The target is an AlpA family transcriptional regulator from Acinetobacter, possibly a single domain of it, with the sequence: MTLKEQYARVKQLASAPSTPEKIYTVKTGENAGMKRKVSAKPERVGLLPVSEKTIWEWVRQGKFPKPIKVSANVTVWRLSEIQAWMEEKGMGVSQ

The starting binder is an antibody Fv with the sequences: VH: QVQLVQSGAEVKKPGASVKVSCKAFGYTFTDFYIHWVRQAPGQGLEWVGWIDPEDGETNYAQKFQGRVTMTRDTSISTAYMELSRLRSDDTAVYYCARGWPLVPPLVIWGQGTMVTVSS VL: DIQMTQSPSSVSASVGDRVTIACRASESVSYYLNWYQQRPGKAPQLLIYAAFLVLSGVPSRFSGSGSGTDFTLTINSLQPEDFATYYCQQYRYYRLTFGGGTKLEIK

This is the structural model for those sequences.
């Protein structure tokens, strides 16, 4: 096992598809008729080909390693536990 | 122990079909996909497809669409691969392997089944 | 389906050498790439997954690198038991594909 990184956050584990740039016209209110720009976002590639939402759902269901809450806004996983989980899923666990 | 045990060697004529079995031991059969991979003598590995034993969903390599059928019988923890309209270039060792589609899967392999297609 | 191209198709090397094997995908597979070792007459064995994660129990002389379309398997300080054929295999999508293999011969 190579220990390049010790901890990961959900954005390093999960992936997200790209989204294109959009231009939107405000429909109501004081700013009606004005153009707004929603910036394009590139694909984000994490260790697993699943969304952040899926990772959190797996945690809630007990199907994924429990994270470590470092502070109110910082939650991490040990990469060694993620690798063990992936090997458990790939190699089989009923021994 | 976790293992996959395959049916014995087969000799077939061109145009026939072959059905290879793969029986799983030591784990919950419906929790993992079964992949099929073949290897012609002296050649590389070629993925044939997978089956999800839970619901029977399959996915086949484009080259085998229309000629391969993968099934399973959950009551005996066994997966099957049937290849039809056999040709001499289908001569190969056929492996089953256990996997999960989202993580590296092919750690547990069957012993292989030699299928020989000769005129 | 994604095409996986390995190079070289074969290599001869001596015990103690460093060997590098390349794998290229026809389109990005991100990090979703495995490396297998196959000894003659045996089923393949997984060495590396997610391009760089060395499977538990695999000797530390094996390493993997790359992402996207270009990947490398490196064997540092080649040992006699490393005589085998090596395959890369993508799993970005539900349909898996293998590279053509690289046969490593020990001089």
């Amino acid at each position: 096992m190579t220990l390049k990184e010790q901890y990961a956050r959900v954005k390093q584990l999960a992936s997200a598809p790209s989204t294109p740039e959009k231009i939107y016209t405000v429909k109501t209110g004081e700013n009606a008729g004005m153009k707004r720009k929603v910036s394009a976002k590139p694909e984000r590639v994490g260790l697993l080909p699943v969304s952040e939402k899926t990772i959190w759902e797996w945690v809630r269901q007990g199907k994924f390693p429990k994270p470590i809450k470092v502070s109110a806004n910082v939650t991490v996983w040990r990469l060694s536990e993620i690798q063990a989980w992936m090997e458990e899923k790939g190699m089989g666990v009923s021994q | 122990q976790v293992q996959l045990v395959q049916s014995g060697a087969e000799v077939k004529k061109p145009g026939a079909s072959v059905k290879v079995s793969c029986k799983a031991f030591g784990y919950t059969f419906t929790d993992f996909y079964i992949h099929w991979v073949r290897q012609a003598p002296g050649q590389g590995l070629e993925w044939v497809g997978w089956i999800d034993p839970e619901d029977g969903e399959t996915n086949y390599a484009q080259k085998f669409q229309g000629r391969v059928t993968m099934t399973r019988d959950t009551s005996i923890s066994t997966a099957y691969m049937e290849l039809s309209r056999l040709r001499s270039d289908d001569t190969a060792v056929y492996y089953c392997a256990r996997g999960w589609p989202l993580v590296p899967p092919l750690v547990i392999w069957g012993q292989g089944t030699m299928v020989t297609v000769s005129s | 389906d994604i095409q996986m191209t390995q190079s070289p198709s074969s290599v001869s090397a001596s015990v103690g050498d460093r060997v590098t094997i390349a794998c290229r995908a026809s389109e990005s597979v991100s990090y979703y790439l495995n490396w297998y070792q196959q000894r003659p007459g045996k089923a393949p064995q997984l060495l590396i997954y997610a391009a760089f994660l060395v499977l538990s129990g695999v000797p530390s002389r094996f390493s993997g690198s790359g992402s996207g379309t270009d990947f490398t398997l490196t064997i540092n300080s080649l040992q006699p038991e490393d005589f085998a054929t090596y395959y890369c295999q993508q799993y970005r999508y539900y349909r898996l594909t293998f590279g053509g293999g690289t046969k490593l011969e020990i001089k």

Residues are numbered sequentially along each chain, without an antibody numbering scheme. The site comprises a target loop around V45, L47 and P49, a helix bearing Q83, W85, M86, E87 and M91, and the tail beyond that helix. Both antibody chains reach the loop and the helix. All structures and binding outcomes described here are computational estimates, and none has been measured. Each design is made from and compared with the best one so far, called the template.

## Design 1: light-chain V54F

Light-chain V54, in CDR-L2, forms a hydrogen bond to target Q83 through its backbone. V54F is predicted to render the binder less potent at binding the target, and the template is unchanged. The variant cannot be placed reliably on the target. Phenylalanine offers the same backbone groups as valine, so its bulk may be disturbing the loop that presents them.

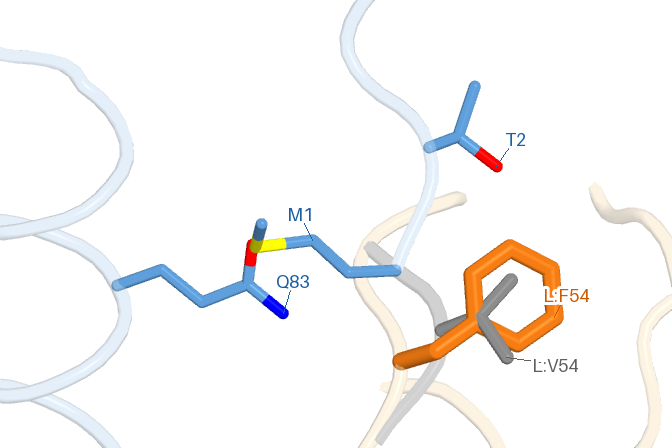
Light-chain V54F is overlaid on the template's pose, with the old side chain in gray, the new one in orange and target M1, T2 and Q83 in blue. Each close-up shows one of several predicted models, with close polar atoms joined by dashes; the text counts only contacts that most of the models share.

## Design 2: heavy-chain P105L

Heavy-chain P105 lies in CDR-H3 and has no consistent contact with the target. Predicted binding after P105L is much stronger, and this design becomes the template. The leucine rests against target G90, and the pose shifts: heavy-chain F32 gains target G90, and heavy-chain W100 gains target M86 and G90. Light-chain Y31 and Y32 lose their packing with target V45 and L48, respectively. Glycine leaves an exposed patch on a helix, and leucine probably helps to cover it, although removing proline may also let CDR-H3 settle differently.

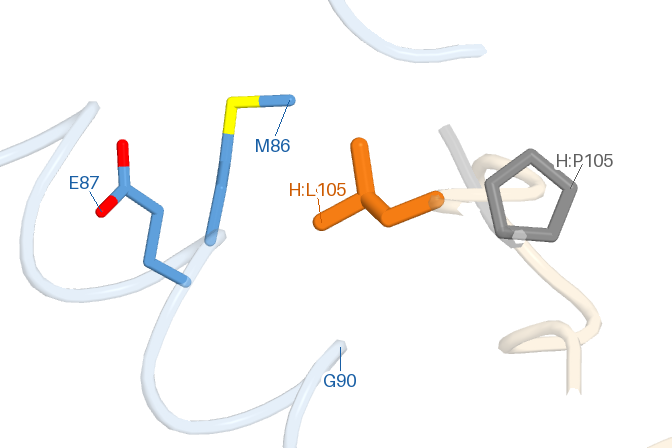
Heavy-chain P105L is shown near target M86, E87 and G90, with the previous binder overlaid on the new pose.

## Design 3: light-chain L53F

In the template, light-chain L53 of CDR-L2 touches target L47 and Q83. The L53F substitution is predicted to leave this binder better able to bind the target, and it is carried forward. Phenylalanine keeps both contacts and adds target L79 and M86, while light-chain L55 loses target M91. The larger ring appears to fill a mostly hydrophobic space between the target's loop and helix.

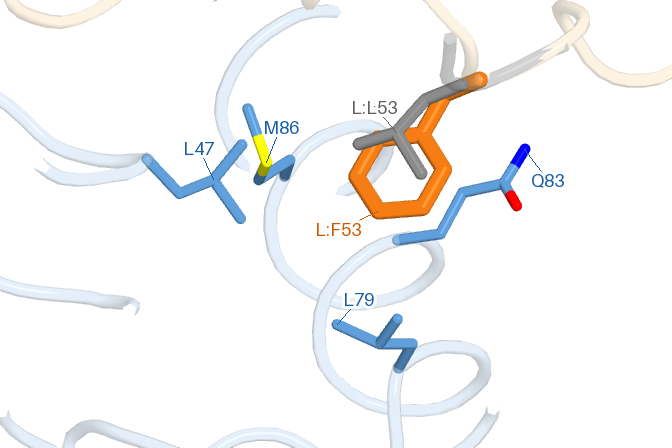
Light-chain L53F is shown with target L47, L79, Q83 and M86.

## Design 4: light-chain Y93W

Light-chain Y93, in CDR-L3, only grazes target E43. Given Y93W, the variant is expected to roughly equal the template in binding the target, and it is not adopted. Tryptophan finds no lasting partner, which suggests that extra aromatic surface goes unused at this edge of the interface.

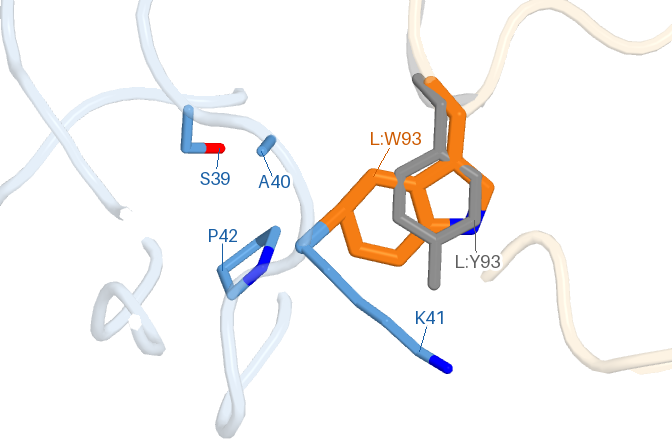
Light-chain Y93W is shown near target S39, A40, K41 and P42, with the previous binder overlaid on the new pose.

## Design 5: light-chain A50D

Light-chain A50, in CDR-L2, makes marginal contact with target L47. The computed affinity conferred by A50D trails that of the template by a wide margin, so alanine stays. No dependable model of the complex emerges. A plausible cause is the cost of confining a larger, charged side chain beside a hydrophobic leucine.

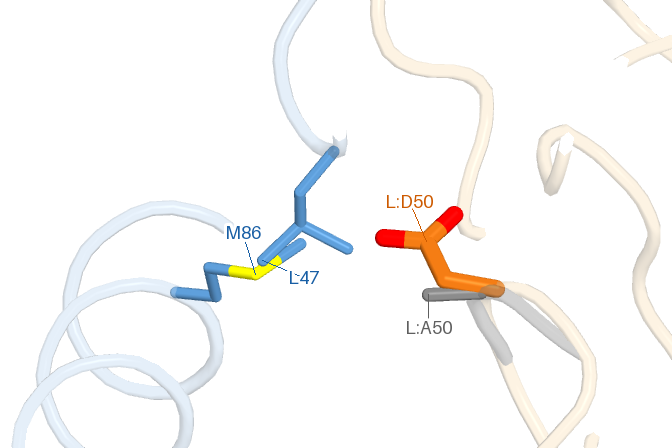
Light-chain A50D is overlaid on the template's pose beside target L47 and M86.

## Design 6: light-chain Y94F

Light-chain Y94, in CDR-L3, brushes target P49. Y94F is predicted to render the binder neither appreciably more nor less potent, and the template stands. Phenylalanine does settle against target P49, but neither this contact nor the lost hydroxyl seems to matter much.

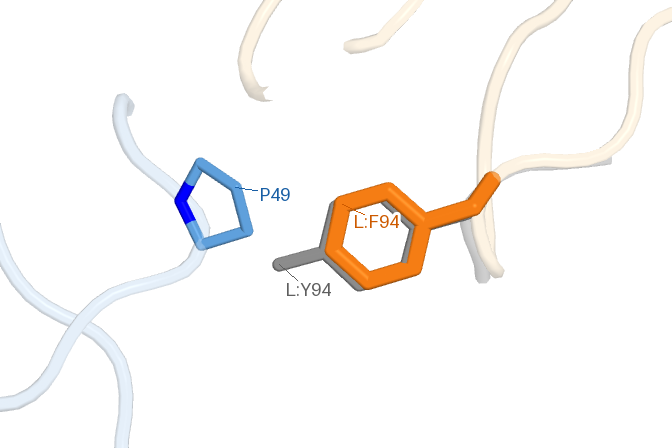
Light-chain Y94F is shown with target P49.

## Design 7: heavy-chain W100Q

Heavy-chain W100, in CDR-H3, lies against target W85, M86, K89 and G90. Modelled binding after W100Q is much weaker, and tryptophan is retained. Glutamine forms hydrogen bonds to the backbone of target M86 and E87 but keeps only the packing with G90, a contact that heavy-chain F32 loses. The polar bonds apparently cannot replace a broad ring laid across the helix.

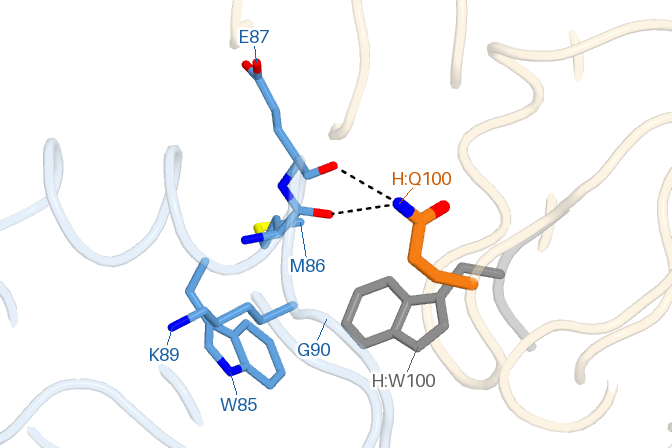
Heavy-chain W100Q is shown with target W85, M86, E87, K89 and G90.

## Design 8: heavy-chain F32T

Heavy-chain F32, in CDR-H1, covers target G90 and G92. The F32T substitution is expected to leave this binder far less able to bind the target, and it is set aside. The variant's position on the target is uncertain. Threonine is probably too short to cover this glycine-rich stretch, and the ring may also support the neighbouring antibody loops.

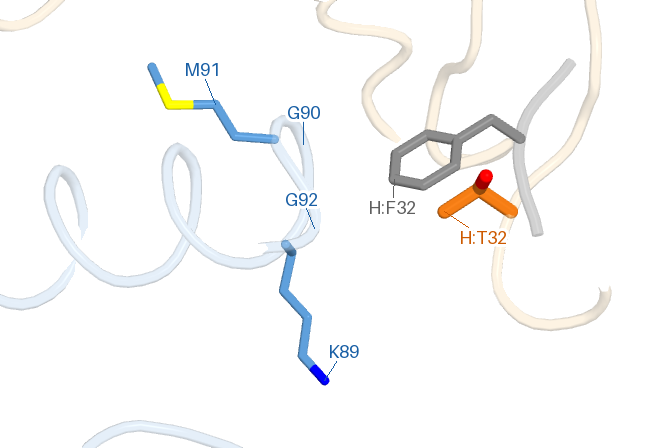
Heavy-chain F32T is shown with target K89, G90, M91 and G92.

## Design 9: light-chain Y31T/F53N

Light-chain Y31, in CDR-L1, now has no stable target contact, whereas light-chain F53 touches target L47, L79, Q83 and M86. Given Y31T/F53N, the variant is expected to fall far short of the template in binding the target, and neither substitution is kept. No trustworthy binding geometry is obtained. A small polar asparagine would plausibly suit this hydrophobic patch poorly, consistent with design 3, but its effect cannot be separated from that of Y31T.

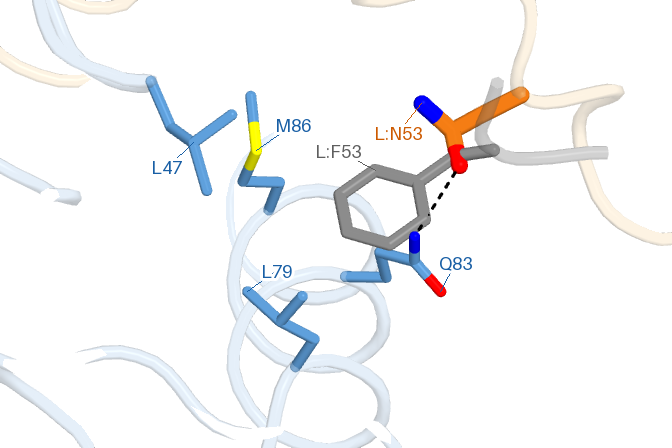
Light-chain F53N is shown with target L47, L79, Q83 and M86.

## Design 10: light-chain L55R

Light-chain L55, in CDR-L2, sits against target E87. The predicted affinity conferred by L55R exceeds that of the template, which this design replaces. Arginine lies against target M91, with no salt bridge to E87 in the model. Heavy-chain L102 and L105 gain target W85 and M91, respectively, and light-chain Y49 gains a hydrogen bond to target Q83, although heavy-chain F32 loses target G90 and G92. The benefit may come from arginine's long aliphatic stem and a closer fit along the helix.

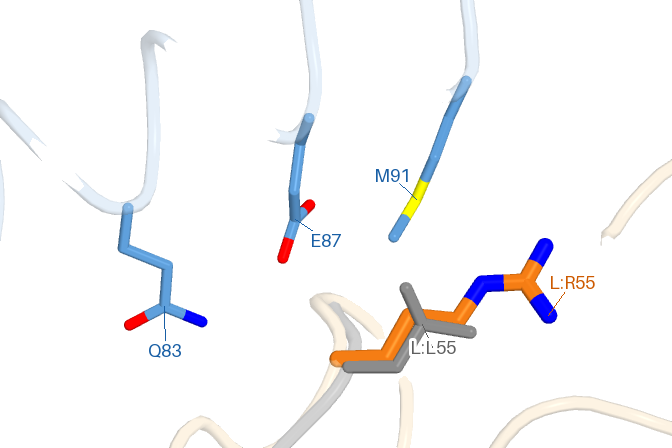
Light-chain L55R is shown with target Q83, E87 and M91.

## Design 11: light-chain Y32H

Light-chain Y32, in CDR-L1, touches target V45, L47 and P49 and forms hydrogen bonds to target S15 and the backbone of G46 and L48. Y32H is computed to render the binder about as potent as before, and tyrosine remains. Histidine keeps target V45 and bonds to the backbone of G46 and L47. Elsewhere, heavy-chain F32 regains target G90 and light-chain Y31 reaches target M1. These gains, together with a ring that still bonds to the loop, may offset the losses.

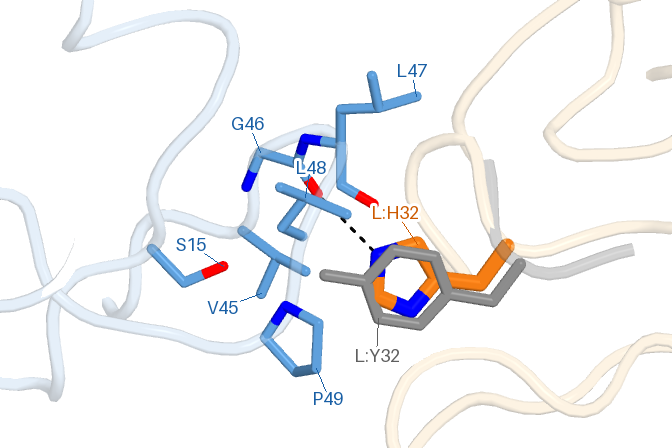
Light-chain Y32H is shown with target S15 and V45 to P49.

## Design 12: heavy-chain L102I

Heavy-chain L102, in CDR-H3, contacts target P49, W58 and W85. Predicted binding after L102I is essentially the same, and the template is kept. Isoleucine holds target P49 and W58 but loses W85, while light-chain F52 loses target L3. The position seems to tolerate either branching pattern in a hydrophobic side chain of this size.

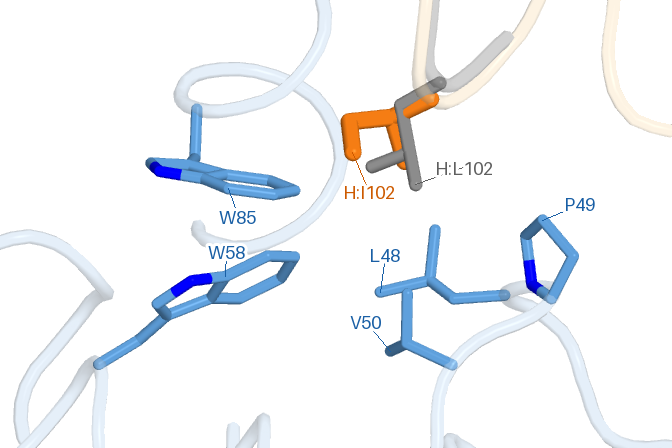
Heavy-chain L102I is shown with target L48, P49, V50, W58 and W85.

## Design 13: heavy-chain P104F

Heavy-chain P104, in CDR-H3, makes no persistent contact with the target. The P104F substitution is predicted to leave this binder less able to bind, and it is dropped. Phenylalanine also lacks a target partner, so contacts do not explain the result. Proline may help to shape the loop.

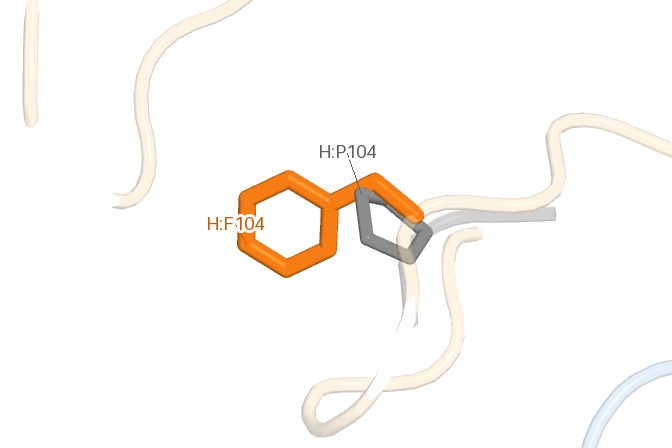
Heavy-chain P104F is shown with no target residue close enough to draw.

## Design 14: heavy-chain V103P

Heavy-chain V103, in CDR-H3, rests on target M86. Given V103P, the variant is expected to fall far short of the template, and valine is retained. Proline still touches target M86, but heavy-chain W100 loses that residue and heavy-chain L102 loses target W85. Proline's constrained backbone probably displaces these neighbours.

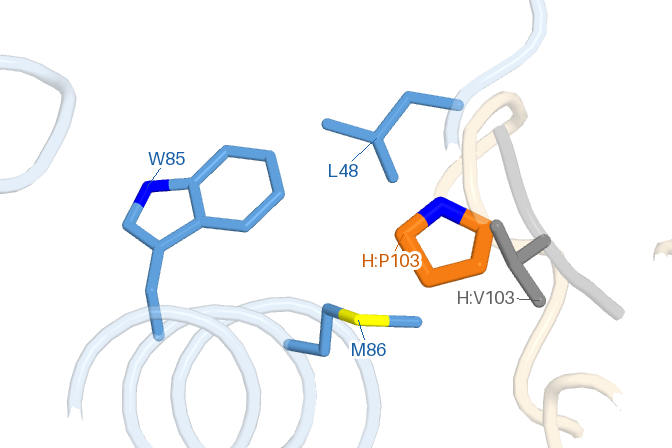
Heavy-chain V103P is shown with target L48, W85 and M86.

## Design 15: heavy-chain T28N

Heavy-chain T28, in CDR-H1, has no regular partner on the target. The modelled affinity conferred by T28N approximately equals that of the template, which stays in place. Asparagine is likewise unengaged, though heavy-chain F32 regains target G90. Exchanging small polar side chains here appears to matter little.

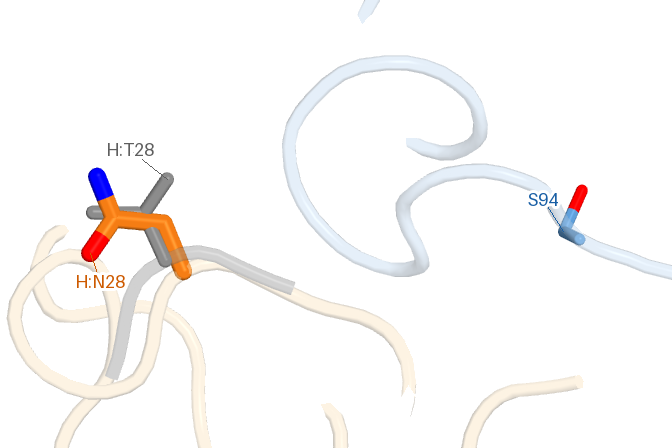
Heavy-chain T28N is shown with target S94.

## Design 16: heavy-chain W100Q

In the template that now carries light-chain R55, heavy-chain W100 contacts target W85, M86, K89 and G90. W100Q is predicted to render the binder far less potent, and it is not kept. Glutamine touches only target G90, and the pose shifts. Heavy-chain L102 and V103 lose target W85 and M86, respectively, and light-chain F52 loses target L3, while light-chain Y32 gains packing with target L48. Together with design 7, this suggests that tryptophan anchors CDR-H3 on the helix.

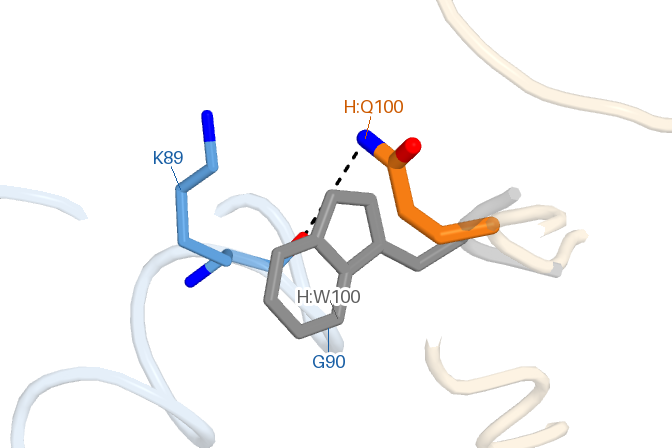
Heavy-chain W100Q is shown near target K89 and G90, with the previous binder overlaid on the new pose.

## Design 17: heavy-chain P101K/V107P

Within CDR-H3, heavy-chain P101 has no sustained target contact, and heavy-chain V107 touches target M91. Computed binding after P101K/V107P is stronger, and both substitutions enter the template. The lysine remains unengaged, and the new proline keeps target M91. Heavy-chain Y27 now contacts target V93, while heavy-chain T28 forms a backbone-to-backbone hydrogen bond with V93 and touches target S94. Heavy-chain L102 loses target W85, and light-chain Y49 loses its bond to the backbone of target Q83. A reshaped CDR-H3 may help the target's tail lie along CDR-H1, but neither substitution can be credited alone.

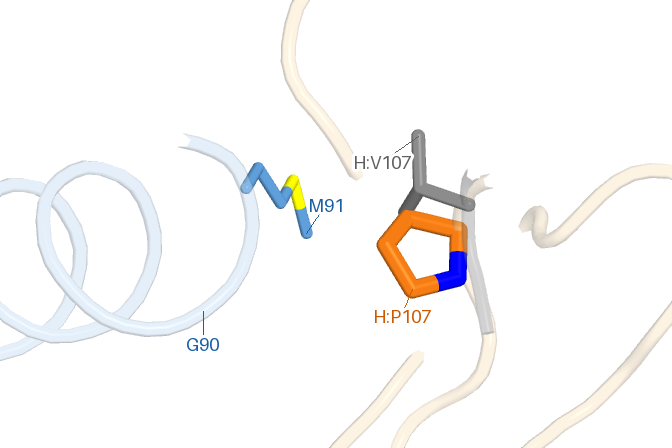
Heavy-chain V107P is shown with target G90 and M91.

## Design 18: heavy-chain W100Y/light-chain F52W

Heavy-chain W100 contacts target W85, M86, K89 and G90 and now forms a hydrogen bond to target Q95, while light-chain F52, in CDR-L2, touches target L47. W100Y/F52W is expected to leave this binder far less able to bind the target, and the template stands. The complex cannot be modelled with certainty. Tyrosine may cover too little of the helix, the new tryptophan may crowd target L47, or both.

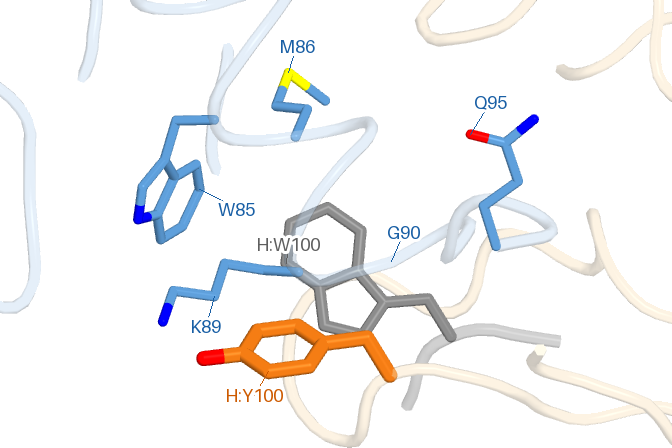
Heavy-chain W100Y is shown with target W85, M86, K89, G90 and Q95.

## The final design and the target's preferences

The best overall is design 17, which carries heavy-chain P101K/P105L/V107P and light-chain L53F/L55R. It is predicted to bind far more strongly than the starting Fv, and its interface is modelled with confidence.

Its sequences are: VH: QVQLVQSGAEVKKPGASVKVSCKAFGYTFTDFYIHWVRQAPGQGLEWVGWIDPEDGETNYAQKFQGRVTMTRDTSISTAYMELSRLRSDDTAVYYCARGWKLVPLLPIWGQGTMVTVSS VL: DIQMTQSPSSVSASVGDRVTIACRASESVSYYLNWYQQRPGKAPQLLIYAAFFVRSGVPSRFSGSGSGTDFTLTINSLQPEDFATYYCQQYRYYRLTFGGGTKLEIK

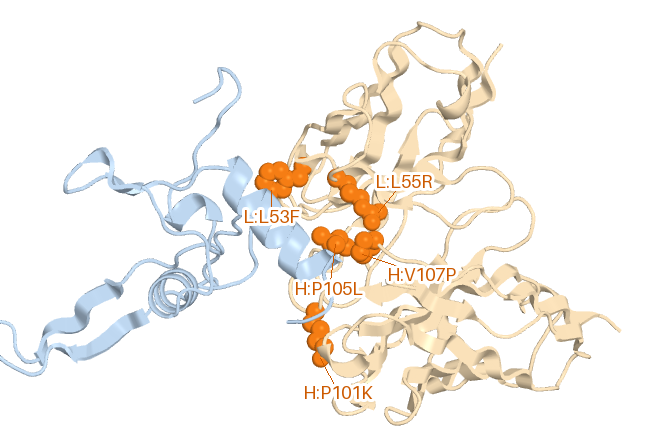
The final complex is shown with the target in pale blue, the binder in pale orange and the side chains that differ from the start as orange spheres.

The predictions favor broad nonpolar coverage of the target helix from W85 to M91. On the heavy chain, this means tryptophan at 100, leucine or isoleucine at 102, valine at 103 and leucine at 105, with phenylalanine at 32 beside target G90 and the tail. On the light chain, they favor phenylalanine at 53 to bridge target L47 and the helix, a small uncharged residue at 50, valine at 54, arginine at 55 to reach target M91, and a hydrogen-bonding ring at 32. Light-chain Y49, S56 and R92 supply polar contacts to target Q83, E87 and E43, though these positions are untested.

The predictions disfavor small polar replacements for heavy-chain F32 and W100, an acid beside target L47, and a bulky ring at light-chain 54. Proline in CDR-H3 depends on position: the favored heavy chain keeps it at 104, accepts it at 107 alongside K101, and avoids it at 103 and 105.